# Nanobody variants against the FAD-binding domain of respiratory burst oxidase homolog J

The target was the FR-type FAD-binding domain of putative respiratory burst oxidase homolog protein J from Arabidopsis thaliana.

Target sequence: EHNHRVHIIKAIVYSGNVLALYMTKPQGFKYKSGMYMFVKCPDISKFEWHPFSITSAPGDEYLSVHIRALGDWTSELRNRFAETCEPHQKSKPSPNDLIRMETRARGANPHVEESQALFPRIFIKGPYGAPAQS

Starting nanobody, numbered sequentially along the chain: QVQLVESGGGLVQAGGSLRLSCAASGYTSSLNWMGWYRQAPGKERELVAGINLPGGTPYYADSVKGRFTISRDNAKNTVYLQMNSLKPEDTAVYYCAALDSSLGNYYYWGQGTQVTVSS

Predicted starting complex, target first:
């Protein structure tokens, strides 16, 4: 049983209220198509784990989940990612509500912008699911 | 499109047993997980147990391992939570949840059933 803090590579909110999270893949995290994992965001609830089917391919360098924000917890998750990413510069209104999470800045001078770009903390457990048929 | 109906809650003395049921109805073909959460007064909601559909390995929270068993009726979209050796700290509203993996992951929730364990 492993509990991993992951780093968010990007977050995208699509029309139809879908949040896509792309995150770093923990070392040794192996799964097969059709498996799921539990996700926790302590900034929403310190104890509540939610299962999501893993949407990245097993060979991808990242993990992803696509979450339709229809419930209280999933809507709060979407909102917190949207809130974190929304201040980024934009040109024209987009019909697709595309939100891109900024990576933390690294520099010779750690500064207030890194603190203000705090992203929701994401932990995962897994993978879980039935073994693939051989 | 999916409705979850819980049953089996009630009042029981410490050390006793209850069996919760959750029947899923409607357009259930894309459900790939069902499980149970609970929420005690003044506490955050927590995951108790879950199971892959069809027939995956069950998951249990540490606080209920060895006392609770989740199972599924193979012919139906119904899951059960057998709760044995109940303790007062198991008192909570128990909610059934189901994960639909089609076109993005999302949950259906039941309305909840009260479990009260008296000393």
């Amino acid at each position: 049983e492993h509990n991993h803090r992951v780093h968010i590579i990007k977050a995208i909110v699509y029309s139809g209220n879908v949040l896509a999270l792309y995150m770093t893949k923990p070392q040794g995290f192996k799964y097969k198509s059709g498996m799921y994992m539990f996700v926790k965001c302590p900034d929403i609830s310190k104890f509540e784990w939610h299962p999501f089917s893993i949407t990245s391919a097993p060979g991808d360098e990242y993990l992803s989940v696509h979450i339709r924000a229809l419930g209280d917890w999933t809507s709060e998750l979407r909102n917190r990612f949207a809130e974190t990413c929304e201040p980024h510069q934009k040109s024209k209104p987009s019909p697709n509500d595309l939100i891109r999470m900024e990576t933390r800045a690294r520099g010779a001078n750690p500064h207030v912008e890194e603190s203000q770009a705090l992203f929701p903390r994401i932990f995962i457990k897994g993978p879980y699911g039935a073994p693939a048929q051989s | 499109q999916v409705q979850l109906v819980e049953s089996g809650g009630g009042l029981v003395q410490a050390g006793g047993s209850l069996r919760l049921s959750c029947a899923a109805s409607g357009y259930t073909s894309s459900l790939n997980w069902m499980g149970w959460y609970r929420q005690a007064p003044g506490k955050e909601r927590e995951l108790v147990a879950g199971i892959n559909l069809p027939g995956g390995t069950p998951y249990y929270a540490d606080s209920v391992k060895g006392r609770f068993t989740i199972s599924r009726d193979n012919a139906k979209n119904t899951v059960y939570l057998q709760m044995n050796s109940l303790k007062p700290e198991d008192t909570a509203v128990y909610y059934c949840a189901a994960l639909d993996s089609s076109l993005g992951n999302y949950y259906y929730w039941g309305q909840g059933t009260q479990v009260t364990v008296s000393s």

All structures and effects on binding described here were computed by a prediction model, not measured in a laboratory.

## Trial 1: Tyr59 to Lys

Changing Tyr59 to Lys in CDR2 of the starting nanobody, the initial template, made the modelled interaction much weaker. The tyrosine had rested against target Phe38 and Tyr128 and hydrogen-bonded to target Lys125. The variant could not be placed reliably, possibly because a flexible, charged chain had replaced a ring among aromatic neighbours.

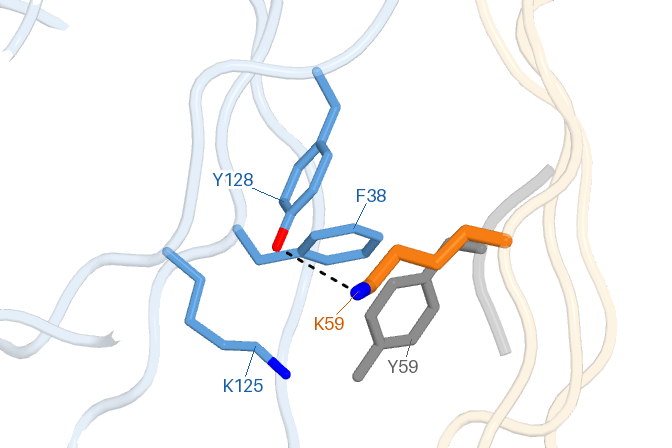
Binder Tyr59 (gray) changed to Lys (orange), with target Phe38, Lys125 and Tyr128 in blue. Only one of the repeated predictions is pictured each time, with dashes for its possible hydrogen bonds; the discussion ignores those that don't recur across predictions.

## Trial 2: Asn105 to Ser and Tyr107 to Ile

Two CDR3 changes, Asn105 to Ser and Tyr107 to Ile, were together predicted to impair binding severely. Asn105 had hydrogen-bonded to the target backbone at Ser53 and Hisix66, while Tyr107 had covered target His50, Pro51 and Phe52. No dependable complex emerged, and the loss could not be assigned to either change.

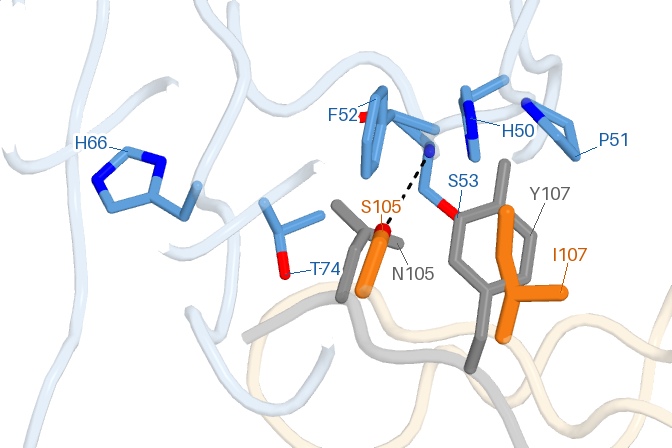
Binder Asn105 to Ser and Tyr107 to Ile, with target His50, Pro51, Phe52, Ser53 and His66.

## Trial 3: Tyr106 to Ile

With Tyr106 changed to Ile in CDR3, the modelled interaction got stronger, and this variant became the template. Both side chains lay against target Arg68 and Leu70, so the contacts did not explain the gain. A compact aliphatic group may have fitted better beside the leucine and the arginine's hydrocarbon stem.

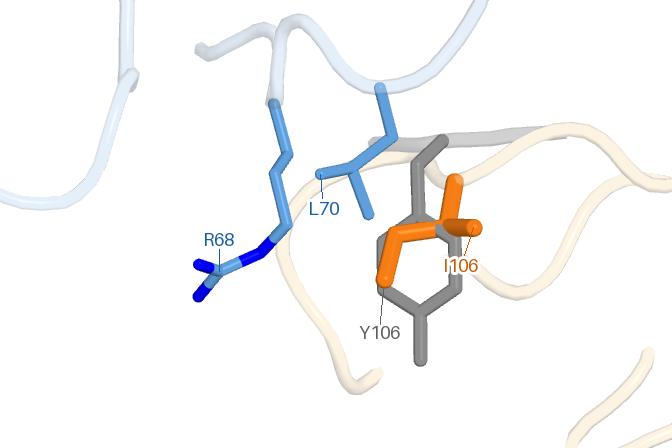
Binder Tyr106 to Ile beside target Arg68 and Leu70.

## Trial 4: Tyr59 to Lys

On the template carrying Ile106, Tyr59 to Lys was predicted to impair binding greatly. The tyrosine had still engaged target Phe38, Lys125 and Tyr128, and its replacement again left the nanobody's position uncertain.

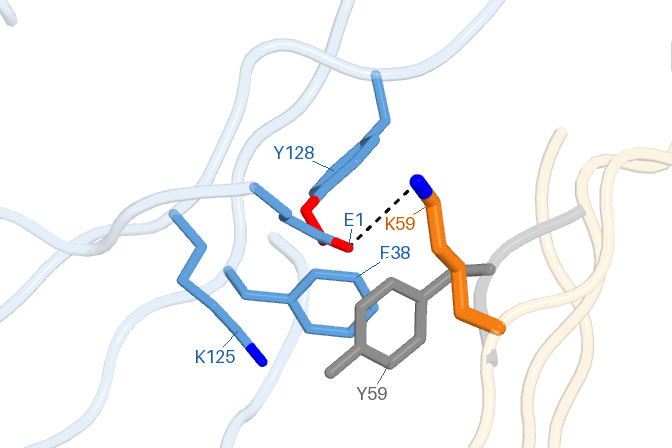
Binder Tyr59 to Lys, with target Glu1, Phe38, Lys125 and Tyr128.

## Trial 5: Asn105 to Val

Asn105 to Val left the modelled interaction far weaker. In the template, this CDR3 asparagine touched target Phe52 and hydrogen-bonded to the backbone of target Ser53 and His66, both in strands. A valine side chain cannot form such bonds, which may be why no reliable binding arrangement was found.

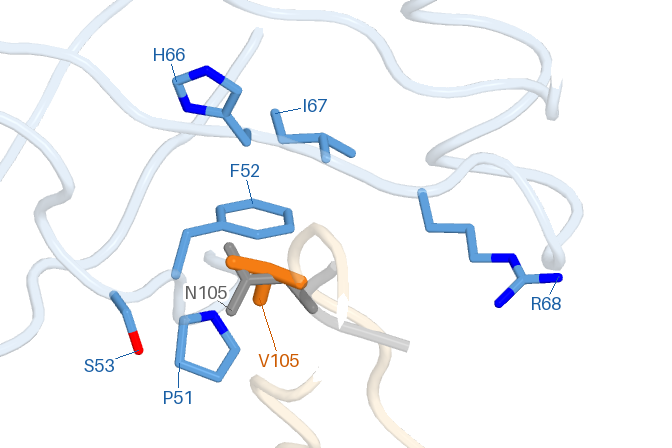
Binder Asn105 to Val among target Phe52, Ser53, His66 and Arg68.

## Trial 6: Trp33 to Phe

In CDR1, Trp33 to Phe was predicted to impair binding. Phenylalanine still met target Tyr36, Phe38 and Pro51, but lacked the indole's hydrogen bond to Tyr36. Elsewhere, binder Asn105 gained a hydrogen bond to target Ser53, and the backbone of binder Leu103 lost one to target Arg68. The smaller ring probably covered its nonpolar patch less fully.

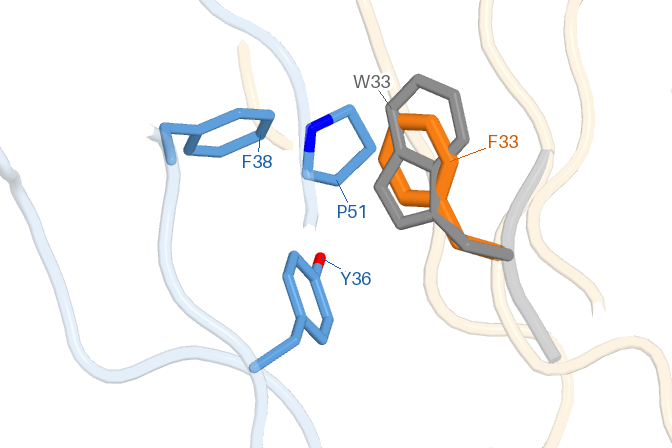
Binder Trp33 to Phe against target Tyr36, Phe38 and Pro51.

## Trial 7: Gly104 to Asp and Asn105 to Ser

The modelled interaction became much weaker when Gly104 to Asp was combined with Asn105 to Ser. Asp104 formed a salt bridge with target Arg68, but the backbone hydrogen bonds from binder positions 103 and 104 to that residue disappeared. Ser105 still reached target Phe52 and the backbone of His66, though no longer that of Ser53. The new charge pair apparently did not compensate for the disrupted hydrogen bonding, although neither change was isolated.

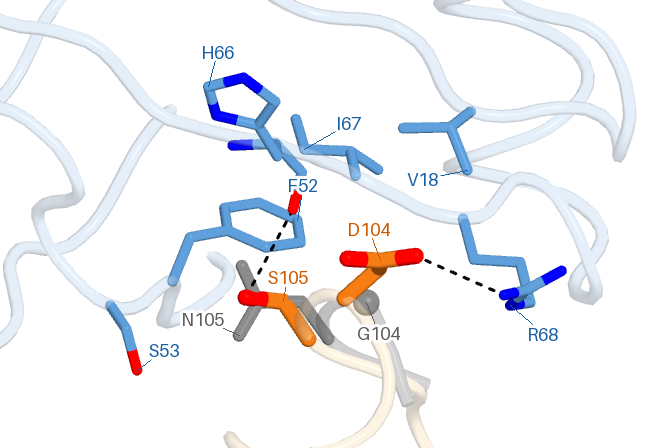
Binder Gly104 to Asp and Asn105 to Ser, with target Phe52, Ser53, His66 and Arg68.

## Trial 8: Asn105 to Phe

Changing Asn105 to Phe was predicted to impair binding sharply, and the variant had no trustworthy placement. The ring could not replace the amide's bonds to the backbone of target Ser53 and His66, and any aromatic contact with target Phe52 seemed insufficient to make up for them.

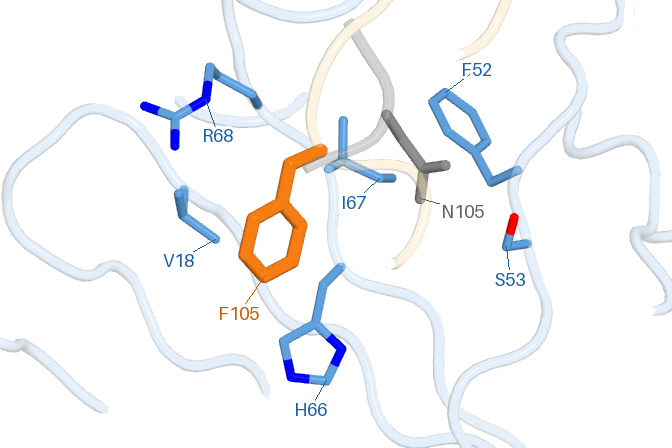
Binder Asn105 to Phe near target Val18, Phe52, Ser53 and His66.

## Trial 9: Tyr107 to Phe

Tyr107 to Phe made the modelled interaction much stronger, and Phe107 joined Ile106 in the template. The ring stayed against target His50 and Pro51, while the hydrogen bond to His50 was lost. The site therefore seemed to reward the ring itself. A partly buried hydroxyl can cost more in lost contact with water than its hydrogen bond returns, which may have applied here.

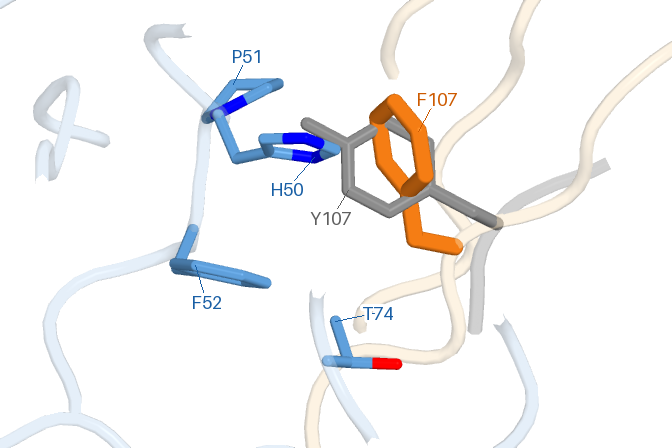
Binder Tyr107 to Phe, with target His50, Pro51, Phe52 and Thr74.

## Trial 10: Asn105 to Asp and Ile106 to Tyr

Asn105 to Asp, paired with the reversion of Ile106 to Tyr, was predicted to impair binding. Asp105 remained hydrogen-bonded to the target strands in an altered pattern, and Tyr106 added a hydrogen bond to target Arg68 and contact with Leu70. However, binder framework residue Arg45 lost its salt bridge to target Asp72 and its packing against Glu48. The new charge, the return of the tyrosine, or both could have been responsible.

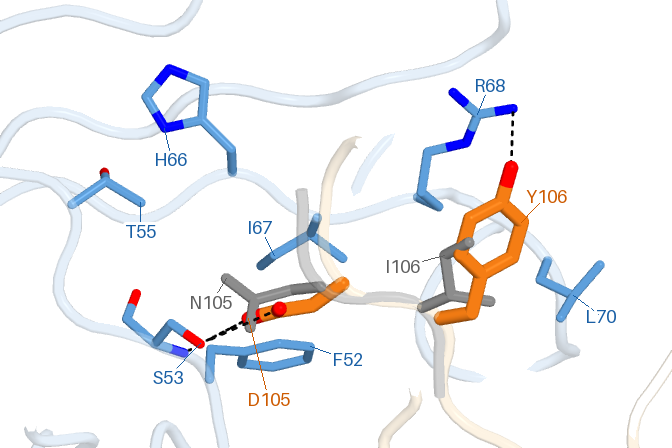
Binder Asn105 to Asp and Ile106 to Tyr, with target Phe52, Ser53, His66, Arg68 and Leu70.

## Trial 11: Trp33 to Phe

When Trp33 to Phe was applied to the template carrying Phe107, the modelled interaction got weaker. Both rings contacted target Tyr36, Phe38 and Pro51, and binder Asn52 gained a hydrogen bond to Tyr36. This time the tryptophan had no hydrogen bond to lose, suggesting that its larger surface mattered in both trials.

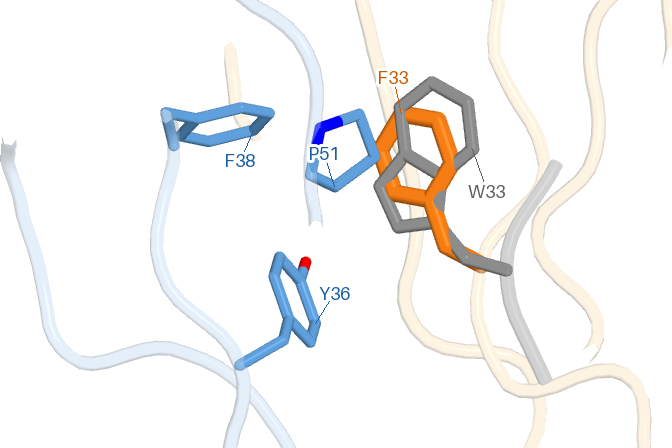
Binder Trp33 to Phe beside target Tyr36, Phe38 and Pro51.

## Trial 12: Asn52 to Phe

Asn52 to Phe in CDR2 left predicted binding about the same and was not carried forward. The asparagine had touched target Tyr36 and Gly129, whereas the ring reached Tyr36, Phe38, Pro51 and Tyr128. Target Tyr36 gained contacts with binder Asn32 and Leu99 but parted from Trp33, and binder Asn32 and Ser101 lost hydrogen bonds to target Ser53. Gains and losses appeared to cancel.

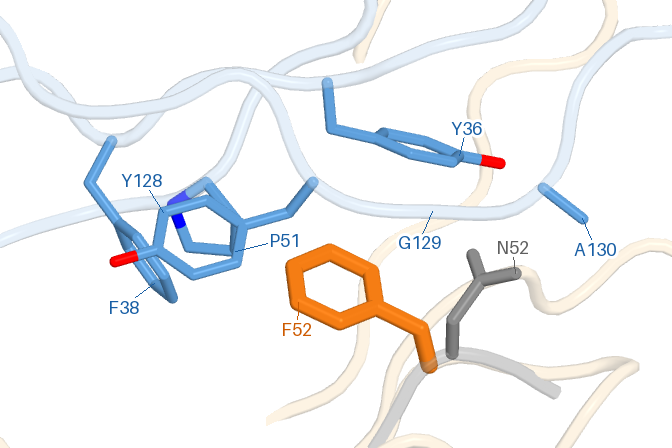
Binder Asn52 to Phe among target Tyr36, Phe38, Pro51, Tyr128 and Gly129.

## Trial 13: Asn105 to Trp

With Asn105 changed to Trp, the modelled interaction was far weaker, and the complex was poorly defined. The asparagine had fitted against target Phe52 and Ser53 while bonding to the backbone of Ser53, His66 and Arg68. An indole was probably too bulky to preserve that arrangement.

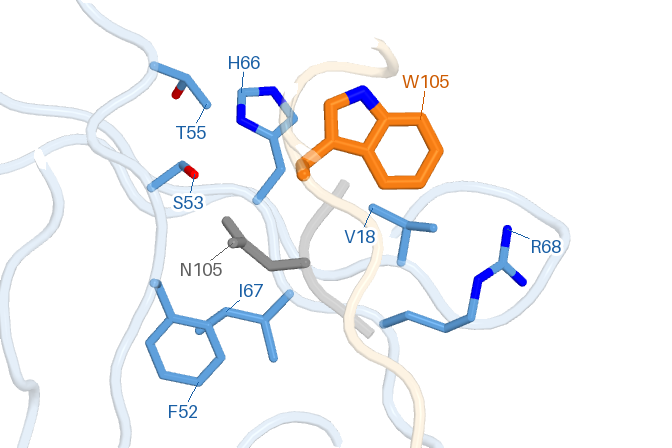
Binder Asn105 to Trp, with target Phe52, Ser53, His66 and Arg68.

## Trial 14: Asn105 to Lys and Phe107 to Lys

Together, Asn105 to Lys and Phe107 to Lys were predicted to impair binding heavily. They removed both the amide that bonded to the target strands and the ring lying on target His50 and Pro51. No credible complex resulted, perhaps also because charges are costly to bury, but the two effects could not be separated.

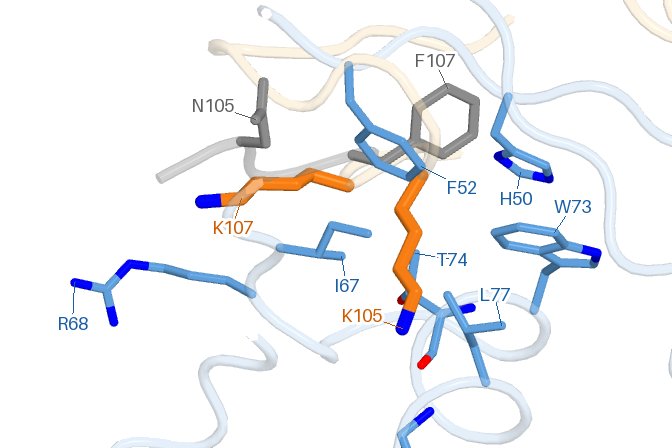
Binder Asn105 to Lys and Phe107 to Lys, overlaid on the template's pose, with target His50, Phe52, Arg68 and Trp73.

## Trial 15: Gly55 to Ser and Tyr59 to Lys

The CDR2 pair Gly55 to Ser and Tyr59 to Lys was predicted to improve binding, and both entered the template. Lys59 kept contact with target Tyr128, gave up Phe38 and Lys125, and formed a salt bridge with target Glu1. Binder position 55 only grazed the target, at Gly129 before and Ala130 afterwards. The salt bridge may have helped, but Lys59 alone had twice fared badly. Ser55, the Phe107 acquired since then, or both may have made the difference.

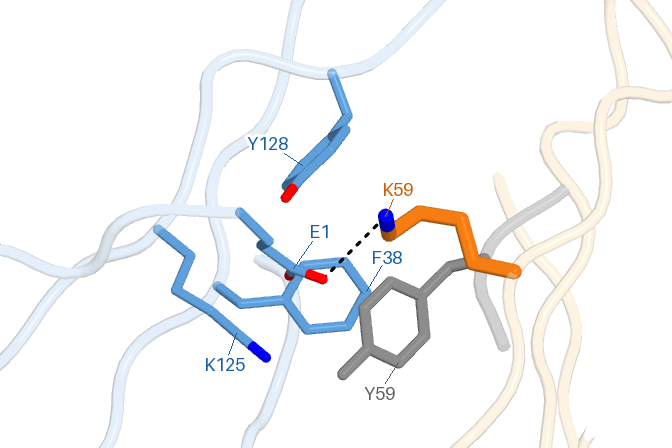
Binder Tyr59 to Lys near target Glu1, Phe38, Lys125 and Tyr128.

## Trial 16: Ser102 to Ala

Ser102 to Ala in CDR3 left the modelled interaction essentially unchanged, and the template was retained. Neither residue made lasting contact with the target, consistent with the hydroxyl contributing little.

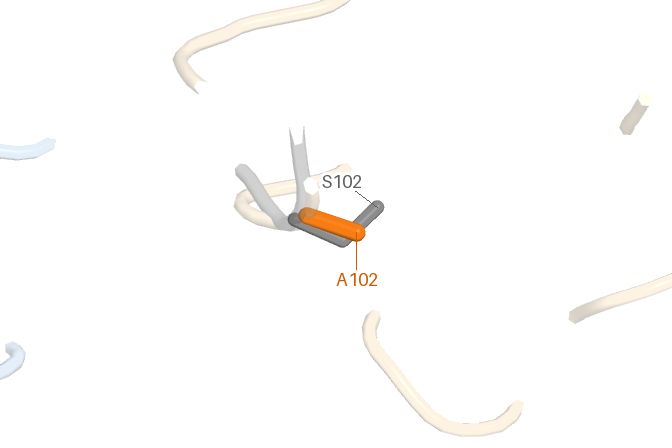
Binder Ser102 to Ala, with no target residue near enough to show.

## Final design

The best design came from trial 15 and carried Ser55, Lys59, Ile106 and Phe107. Its interface was modelled with confidence, and its predicted binding was much stronger than that of the starting nanobody.

Final sequence: QVQLVESGGGLVQAGGSLRLSCAASGYTSSLNWMGWYRQAPGKERELVAGINLPSGTPKYADSVKGRFTISRDNAKNTVYLQMNSLKPEDTAVYYCAALDSSLGNIFYWGQGTQVTVSS

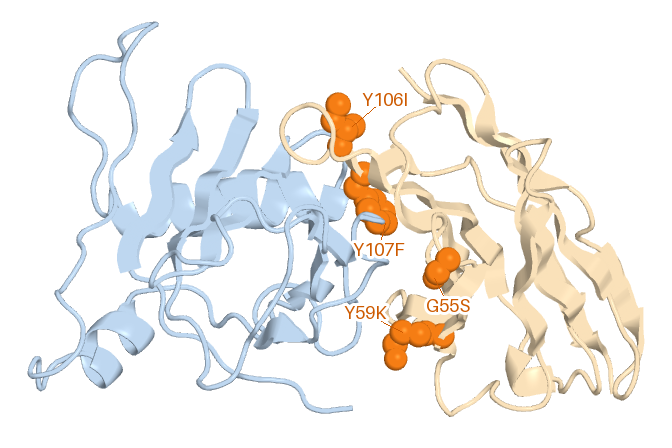
The final complex, with the target pale blue, the binder pale orange and side chains differing from the start as orange spheres.

## What the predictions favored

The predictions favored a polar anchor with nonpolar neighbours in CDR3: Asn105 bonded to the backbone of the target strands, Ile106 lay against target Arg68, and Phe107, a ring without a hydroxyl, covered target His50 and Pro51. In CDR1, they preferred the large ring of Trp33 over target Tyr36, Phe38 and Pro51. Binder framework residues Tyr37, Glu44, Arg45, Leu47 and Trp109 also formed part of the interface, including salt bridges from Arg45 to target Glu48 and Asp72, but were never varied.

Binder positions 52 and 102 tolerated the changes tried, while Lys59 was favored only alongside Ser55 and Phe107. The predictions argued against a smaller ring at position 33 and, above all, against hydrophobic or bulky residues at 105. Ser, Asp and Lys at 105, and non-aromatic residues at 107, were tested only in paired changes, each of which weakened the modelled interaction.